Client: The target is NADPH-dependent 7-cyano-7-deazaguanine reductase.

Target sequence: MLDAEKLRELRSILKTIPNEFEGREYTVELFTEELTSRCPFRGLPDFYRLRLIYVPDRDLVELKSLKFYLQGFRDVGITHESLLNVIFEDLLDLLKPRYLRAELYVNVRGGIRTTVRREHGEPCGTACGVREGTIPEGR

Starting nanobody: QVQLQESGGGLVQAGGSLRLSCAVSGILISDASLYWYRQAPGKQRELVAIITVSGLTFYADSAKGRFTISRDNTKNTVYLQMDNLKPEDTAVYYCNALRRKSDYWGQGTQVTVSS

This is the structural model for those sequences.
């Protein structure tokens, strides 16, 4: 089941660095294939790919802390939907970006493929563009 | 200046209920994640409940089914409803807000549950 104390500890891992181009509009896109959590009912591991896209305001997420934050979910019993939403809300609060989009792709052998998506704010104007990625899961 | 002020603590019989309040000034609680912690004498401070910016709630195992975190954005106040209280719930209860990288803490309110 979902461990509130663990979620709070993970949130504290996240750090920022200043956006030195705060007056300019641009997109940061991050992708990882190394996200794992546990099934909340059986405790078996679940494997994911995660795509994060944001238009920064004042702060950028510090990537070393983001790596450790994401790795920390390895021991968390959580549904796919809750995982995406916890990550999304933590980053939204941390960064308070002009735009945030998160896409979680579940690597499950056989059966149902799950994608969870959430979005907040306005994407960059046409000059910087926000595009669907070329994620290996069927398109 | 950010300030968090807890209230609603006191002495209660086992099986009873209390509602704790945390009045917040200096930030909007709609813009922060809110937490209740507690600390019993001689023990480490422990998390009790979380309410996220969007209103998603999480509970420690010791609180599940008995405690409810909530908030009223118009009063800028977060609450902890504690039902079916037990002597082991005796502690100082602290309100905590996290906004971006900044942690803000209240001074705590004492809850004492007698058998």

Consultant: All structures and binding changes here are computed predictions, unconfirmed by measurement.

Client: Numbering sequentially along each chain, take V53I+Y59L+R100Q. In CDR2, V53 rests on target D93, and Y59 grazes target L2 and A4. In CDR3, R100 contacts target R11, L95 and K96, forming a salt bridge with D59 but lying near positive R58. Would you expect these replacements to loosen the binder's hold?

Consultant: No, they are predicted to tighten it, so this variant becomes the parent sequence. I53 and L59 keep similar contacts. Q100 hydrogen-bonds to target R11, D59, D93 and L94 and packs against K96. Removing a positive charge near target R58 may help, although no replacement is isolated.

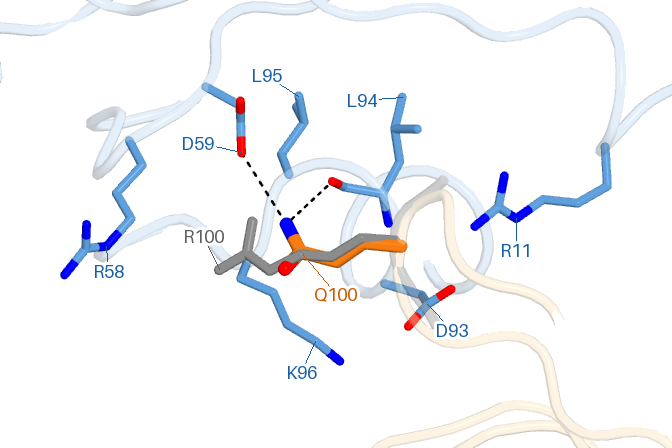
R100Q near target R11, R58, D59 and K96, with the old side chain gray, the new one orange and target residues blue. Each close-up shows one of several predicted models, with close polar atoms joined by dashes; the discussion ignores those that don't recur across predictions.

Client: S33 in CDR1 has no steady contact, while S54 in CDR2 hydrogen-bonds to target E89. Is binding worse or better with S33I+S54L?

Consultant: Better, by prediction, and both carry forward. I33 packs against target D93. L54 bonds to E89 through its backbone and lies against E89, L92 and H120, between a target helix and strand. Binder T52 and I53 gain contacts too. The larger nonpolar side chains probably cover surface that serine leaves open.

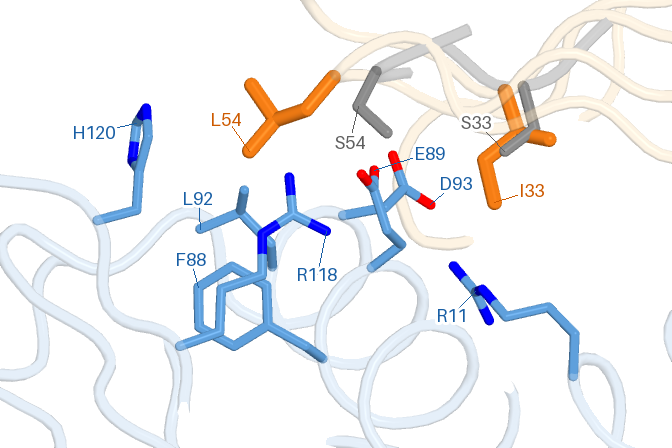
S33I+S54L with target E89, L92, D93 and H120.

Client: Y35 in CDR1 leans on target R8, and F58 in CDR2 covers target L2, L7 and V86. If the parent sequence acquires Y35F+F58I, which way would binding move?

Consultant: Sharply downward, most likely, with no reliable bound structure predicted. Losing the tyrosine hydroxyl or reshaping the contact with that nonpolar patch could be responsible. The parent sequence stays.

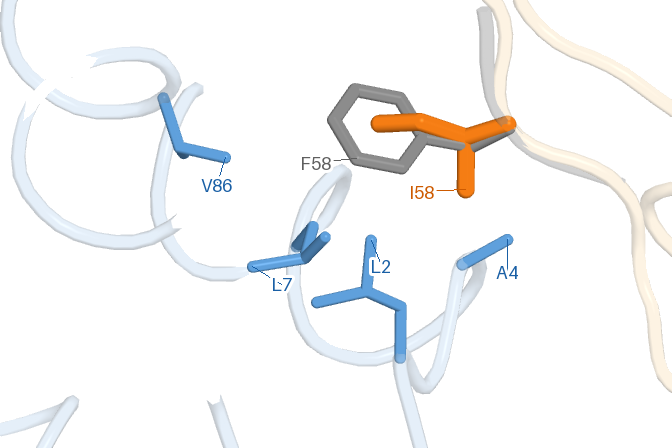
F58I beside target L2, A4, L7 and V86.

Client: Would you expect F58V alone, at that same patch, to loosen the hold?

Consultant: Yes, the predicted hold loosens greatly, and no convincing complex emerges. In this parent sequence, valine may be unable to make up for the ring's packing.

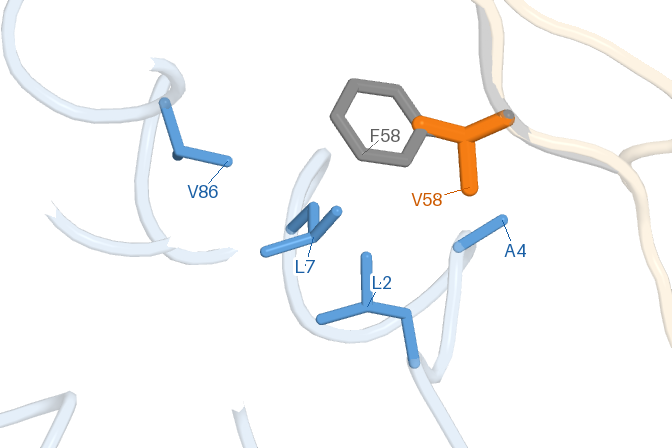
F58V overlaid on the parent pose, near target L2, L7 and V86.

Client: T52 in CDR2 packs against and hydrogen-bonds to target E89, while Q100 bonds to target R11, D59, D93 and L94. Is binding worse or better with T52G+Q100R?

Consultant: Much worse in the model, which finds no dependable placement. Arginine returns a positive charge near target R58 and K96, and glycine removes the threonine hydroxyl. This pair cannot tell us which matters.

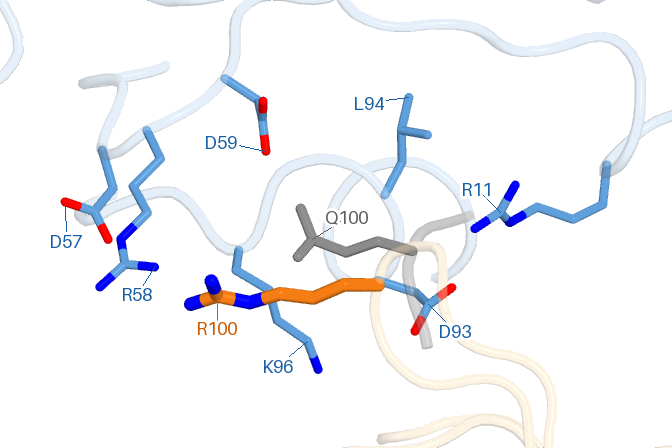
Q100R among target R11, R58, D59 and K96.

Client: R99 in CDR3 packs against target K96, although both are positive. Which direction would binding take with R99M?

Consultant: Steeply downward, the prediction says, leaving the binding geometry uncertain. Removing a repulsion sounds helpful, so the contacts don't explain this. Arginine might support the loop's shape.

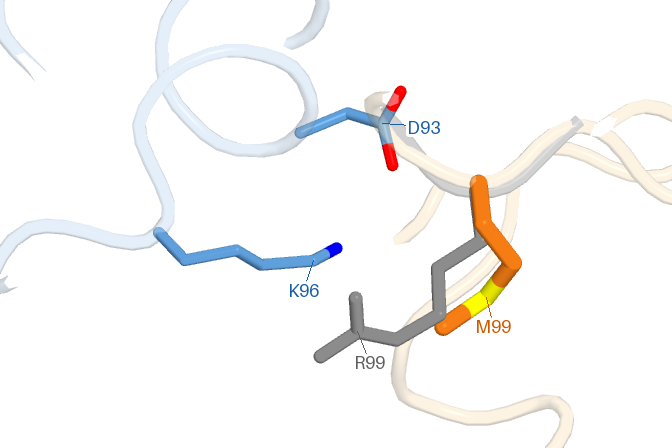
R99M overlaid on the parent pose, near target D93 and K96.

Client: Would F58I by itself, replacing the ring over target L2, L7 and V86, loosen the hold?

Consultant: Yes, severely, with no trustworthy complex predicted. It could therefore account for the Y35F+F58I result, leaving the effect of Y35F unknown. Nonpolar character alone seems insufficient here.

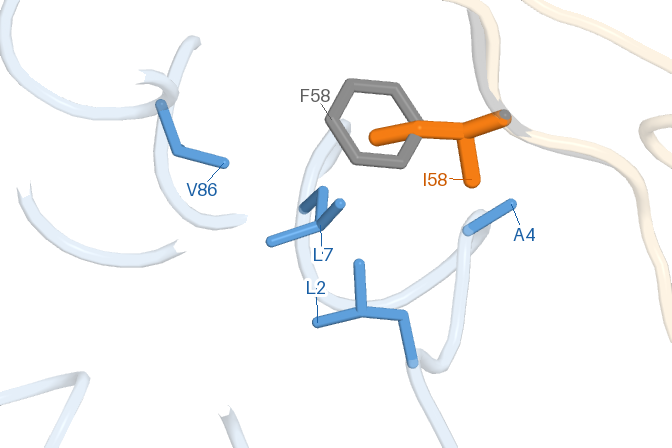
F58I overlaid on the parent pose, near target L2, L7 and V86.

Client: I53 touches target L92 and D93 and bonds to E89 through its backbone, and R99 rests on target K96. Is I53V+R99P worse or better?

Consultant: Far worse, as computed, with no settled pose. Valine shortens the side chain facing the helix, and proline restricts the CDR3 backbone. Given the R99M result, losing arginine may be enough.

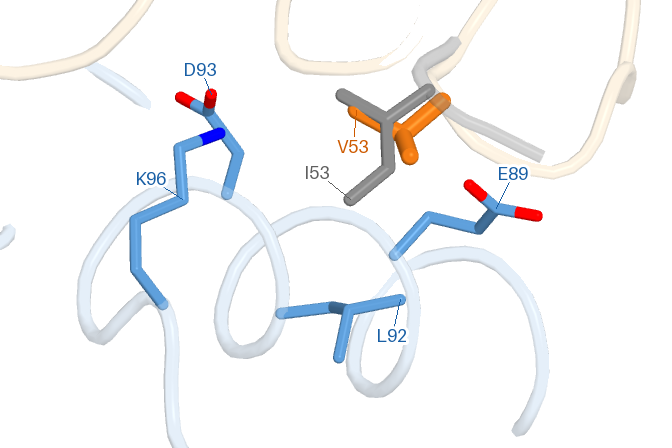
I53V overlaid on the parent pose, near target E89, L92 and D93.

Client: T52 contacts target E89, and K101 in CDR3 hydrogen-bonds to target T16. Where would binding go with T52G+K101L?

Consultant: Upward, most likely, and this variant is the new parent sequence. G52 only brushes E89, and L101 lightly meets target L14, T16 and L94. However, binder I53 now packs against E89, and binder L56 against V86. Glycine may let CDR2 settle closer, though the credit cannot be divided. Its acceptance here points suspicion toward Q100R in the earlier pair.

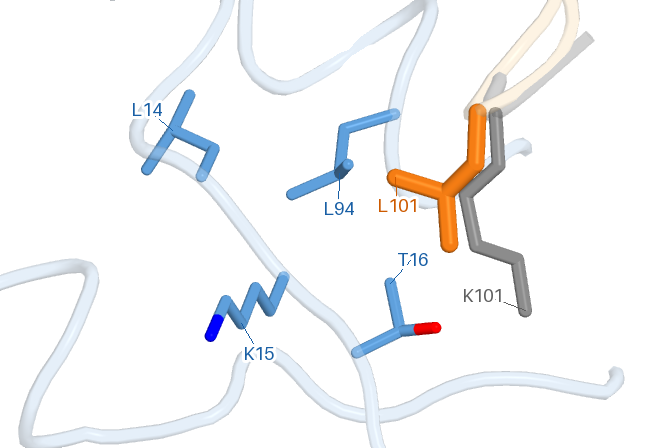
K101L beside target L14, T16 and L94.

Client: D31 in CDR1 forms a salt bridge with target K96, I33 touches target D93, and I53 lies along target E89, L92 and D93. Would D31S+I33L+I53Y loosen the hold?

Consultant: Yes, drastically, according to a prediction that yields no credible complex. Serine gives up the charge pairing, leucine branches differently, and tyrosine may crowd the helix. Any could contribute.

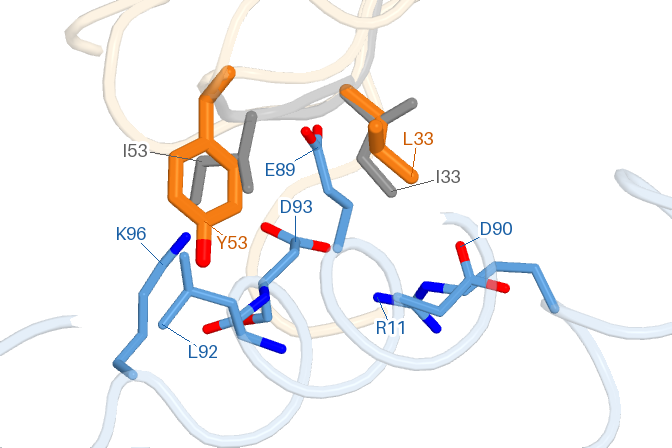
I33L+I53Y overlaid on the parent pose, near target E89, L92 and D93.

Client: D31 pairs with target K96, and L54 sits against target E89, L92 and H120. Is binding worse or better with D31W+L54F?

Consultant: Predicted binding is much worse, and the binder's position is unresolved. Tryptophan cannot form the salt bridge, and phenylalanine may fit poorly in leucine's space.

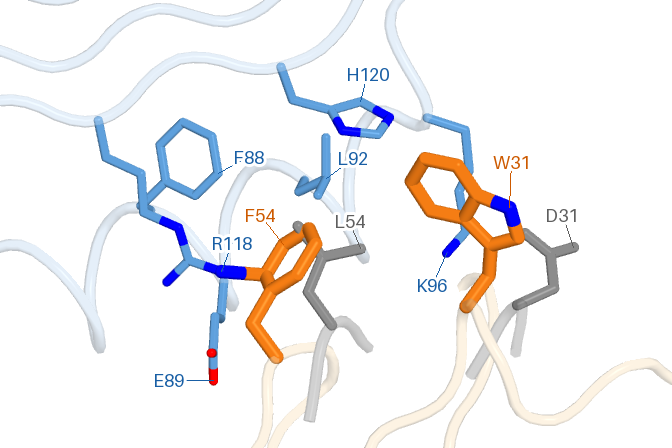
D31W+L54F with target E89, L92, K96 and H120.

Client: Suppose only L54N is made, at that site by target L92 and H120. Which way would binding move?

Consultant: Well downward, in all likelihood, with no firm structure predicted. Asparagine is about leucine's size but polar, which suggests that this site rewards nonpolar packing. That agrees with the earlier gain when leucine replaces serine.

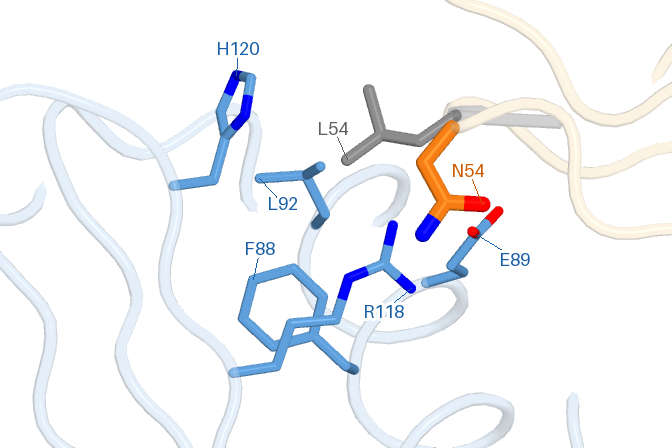
L54N overlaid on the parent pose, near target E89, L92 and H120.

Client: D31 pairs with target K96, I33 rests on target D93, and G52 skims target E89. Would you expect D31E+I33V+G52A to loosen the hold?

Consultant: Yes, the modelled loss is large, without a reliable pose. Each replacement adds or removes just one carbon, and glutamate keeps the charge. The fit may depend on exact dimensions, but the cause is not isolated.

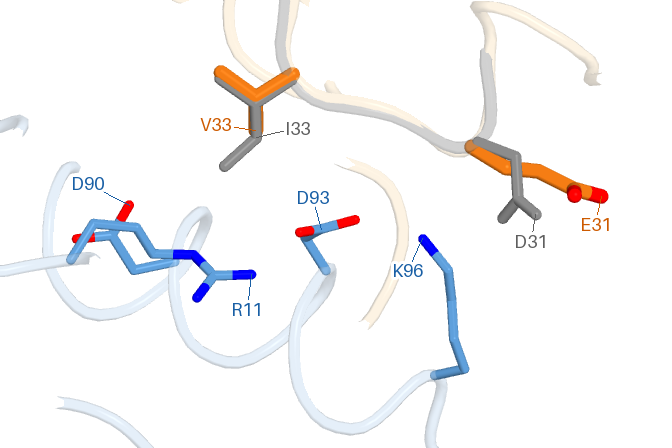
D31E+I33V overlaid on the parent pose, near target D93 and K96.

Client: L56 in CDR2 packs along target N85, V86 and E89, with a backbone bond to E89. R99 touches target K96. Is L56S+R99H worse or better?

Consultant: Far worse by prediction, with no clear binding arrangement. Serine would shed much of leucine's contact with the helix, while histidine again displaces R99. Either could explain it.

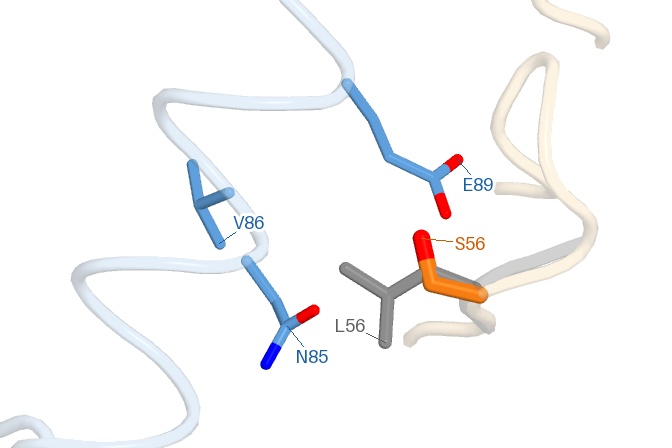
L56S overlaid on the parent pose, near target N85, V86 and E89.

Client: L98 in CDR3 packs against target R11. What direction would binding take with L98V?

Consultant: Strongly downward, most likely. V98 only grazes target R8, R11 and D93. Framework Y37 gains a hydrogen bond to target R8, but binder L47 loses its bond to E5, I53 its packing on E89, and L56 its packing on V86. The shorter side chain apparently shifts how the whole binder sits.

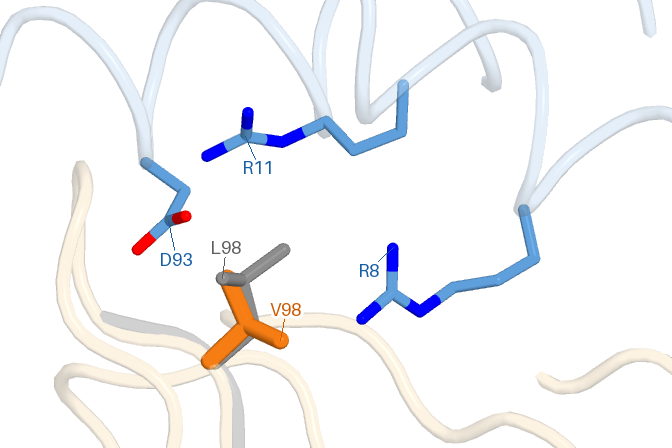
L98V near target R8, R11 and D93.

Client: I53 contacts target E89, L92 and D93, and F58 covers target L2, L7 and V86. Would I53F+F58V loosen the hold?

Consultant: Yes, it is expected to loosen greatly. V58 meets target L2, A4 and L7. F53 keeps L92 and D93 but loses E89, while binder L54 loses H120 and L56 stops packing against N85 and E89. The ring at 53 may push CDR2 off the helix.

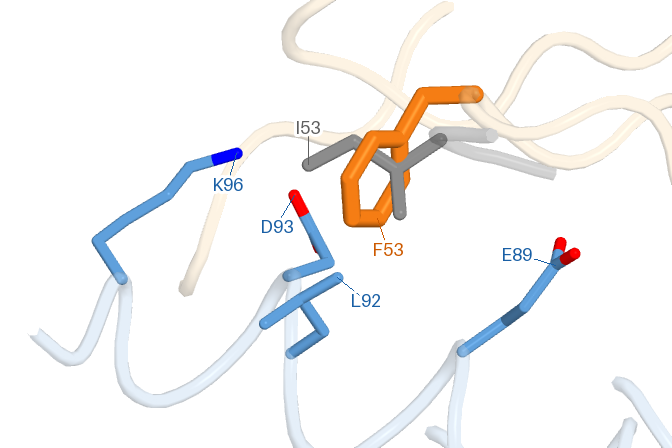
I53F beside target E89, L92 and D93.

Client: With F58 still over target L2, L7 and V86, is the current parent sequence worse or better with F58V alone?

Consultant: Better, the prediction says, so it carries forward. V58 packs against target L2, A4 and L7, and the other CDR2 contacts survive. That implicates I53F in the preceding loss. It also reverses the F58V result seen before T52G+K101L. Perhaps binder L56, which now covers target V86, makes the ring dispensable.

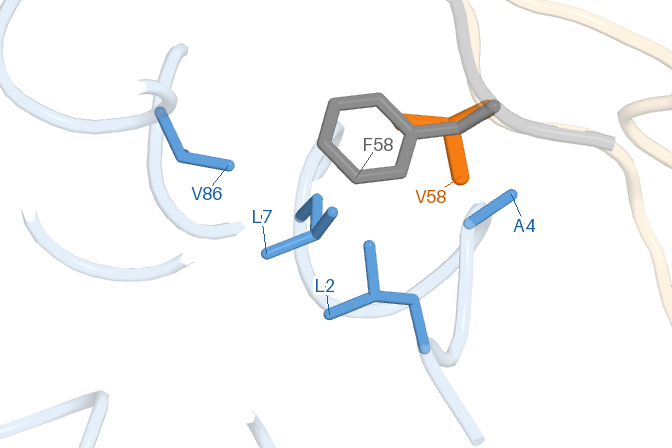
F58V beside target L2, A4, L7 and V86.

Client: Which design is best overall, and what does this target want?

Consultant: That variant, carrying S33I+T52G+V53I+S54L+F58V+Y59L+R100Q+K101L. It is predicted to bind far better than the starting nanobody, with a confidently modelled interface.

Final sequence: QVQLQESGGGLVQAGGSLRLSCAVSGILISDAILYWYRQAPGKQRELVAIIGILGLTVLADSAKGRFTISRDNTKNTVYLQMDNLKPEDTAVYYCNALRQLSDYWGQGTQVTVSS

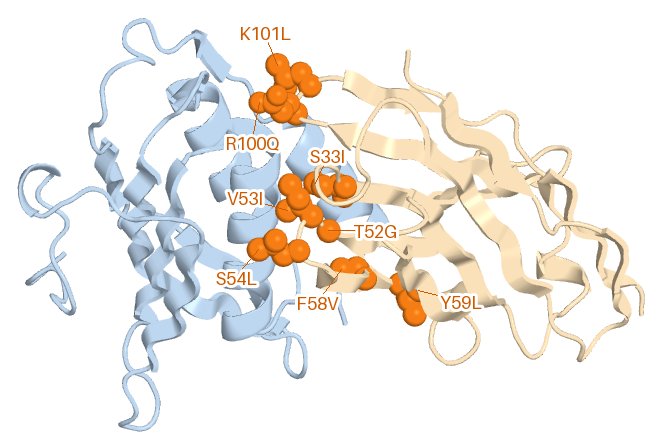
The final complex, with the target pale blue, the binder pale orange and side chains that differ from the start as orange spheres.

Consultant: The predictions favor aliphatic side chains at binder 33, 53, 54 and 56, lining the target helix from N85 to D93, with CDR2 backbone bonds to E89. Binder 98 suits leucine, long enough to pack against target R11. At 58, valine suits the patch around target L2, A4 and L7, but only with G52 and L101 present.

Around these, the favored design keeps binder D31 and D103 paired with target K96 and R8, neutral Q100 bonding near target D59, and R99 despite its nearby like charge. The predictions argue against a ring at 53, a polar residue at 54, shortening 98 and replacing R99. They also show that a replacement rejected in one parent sequence can be favored in another.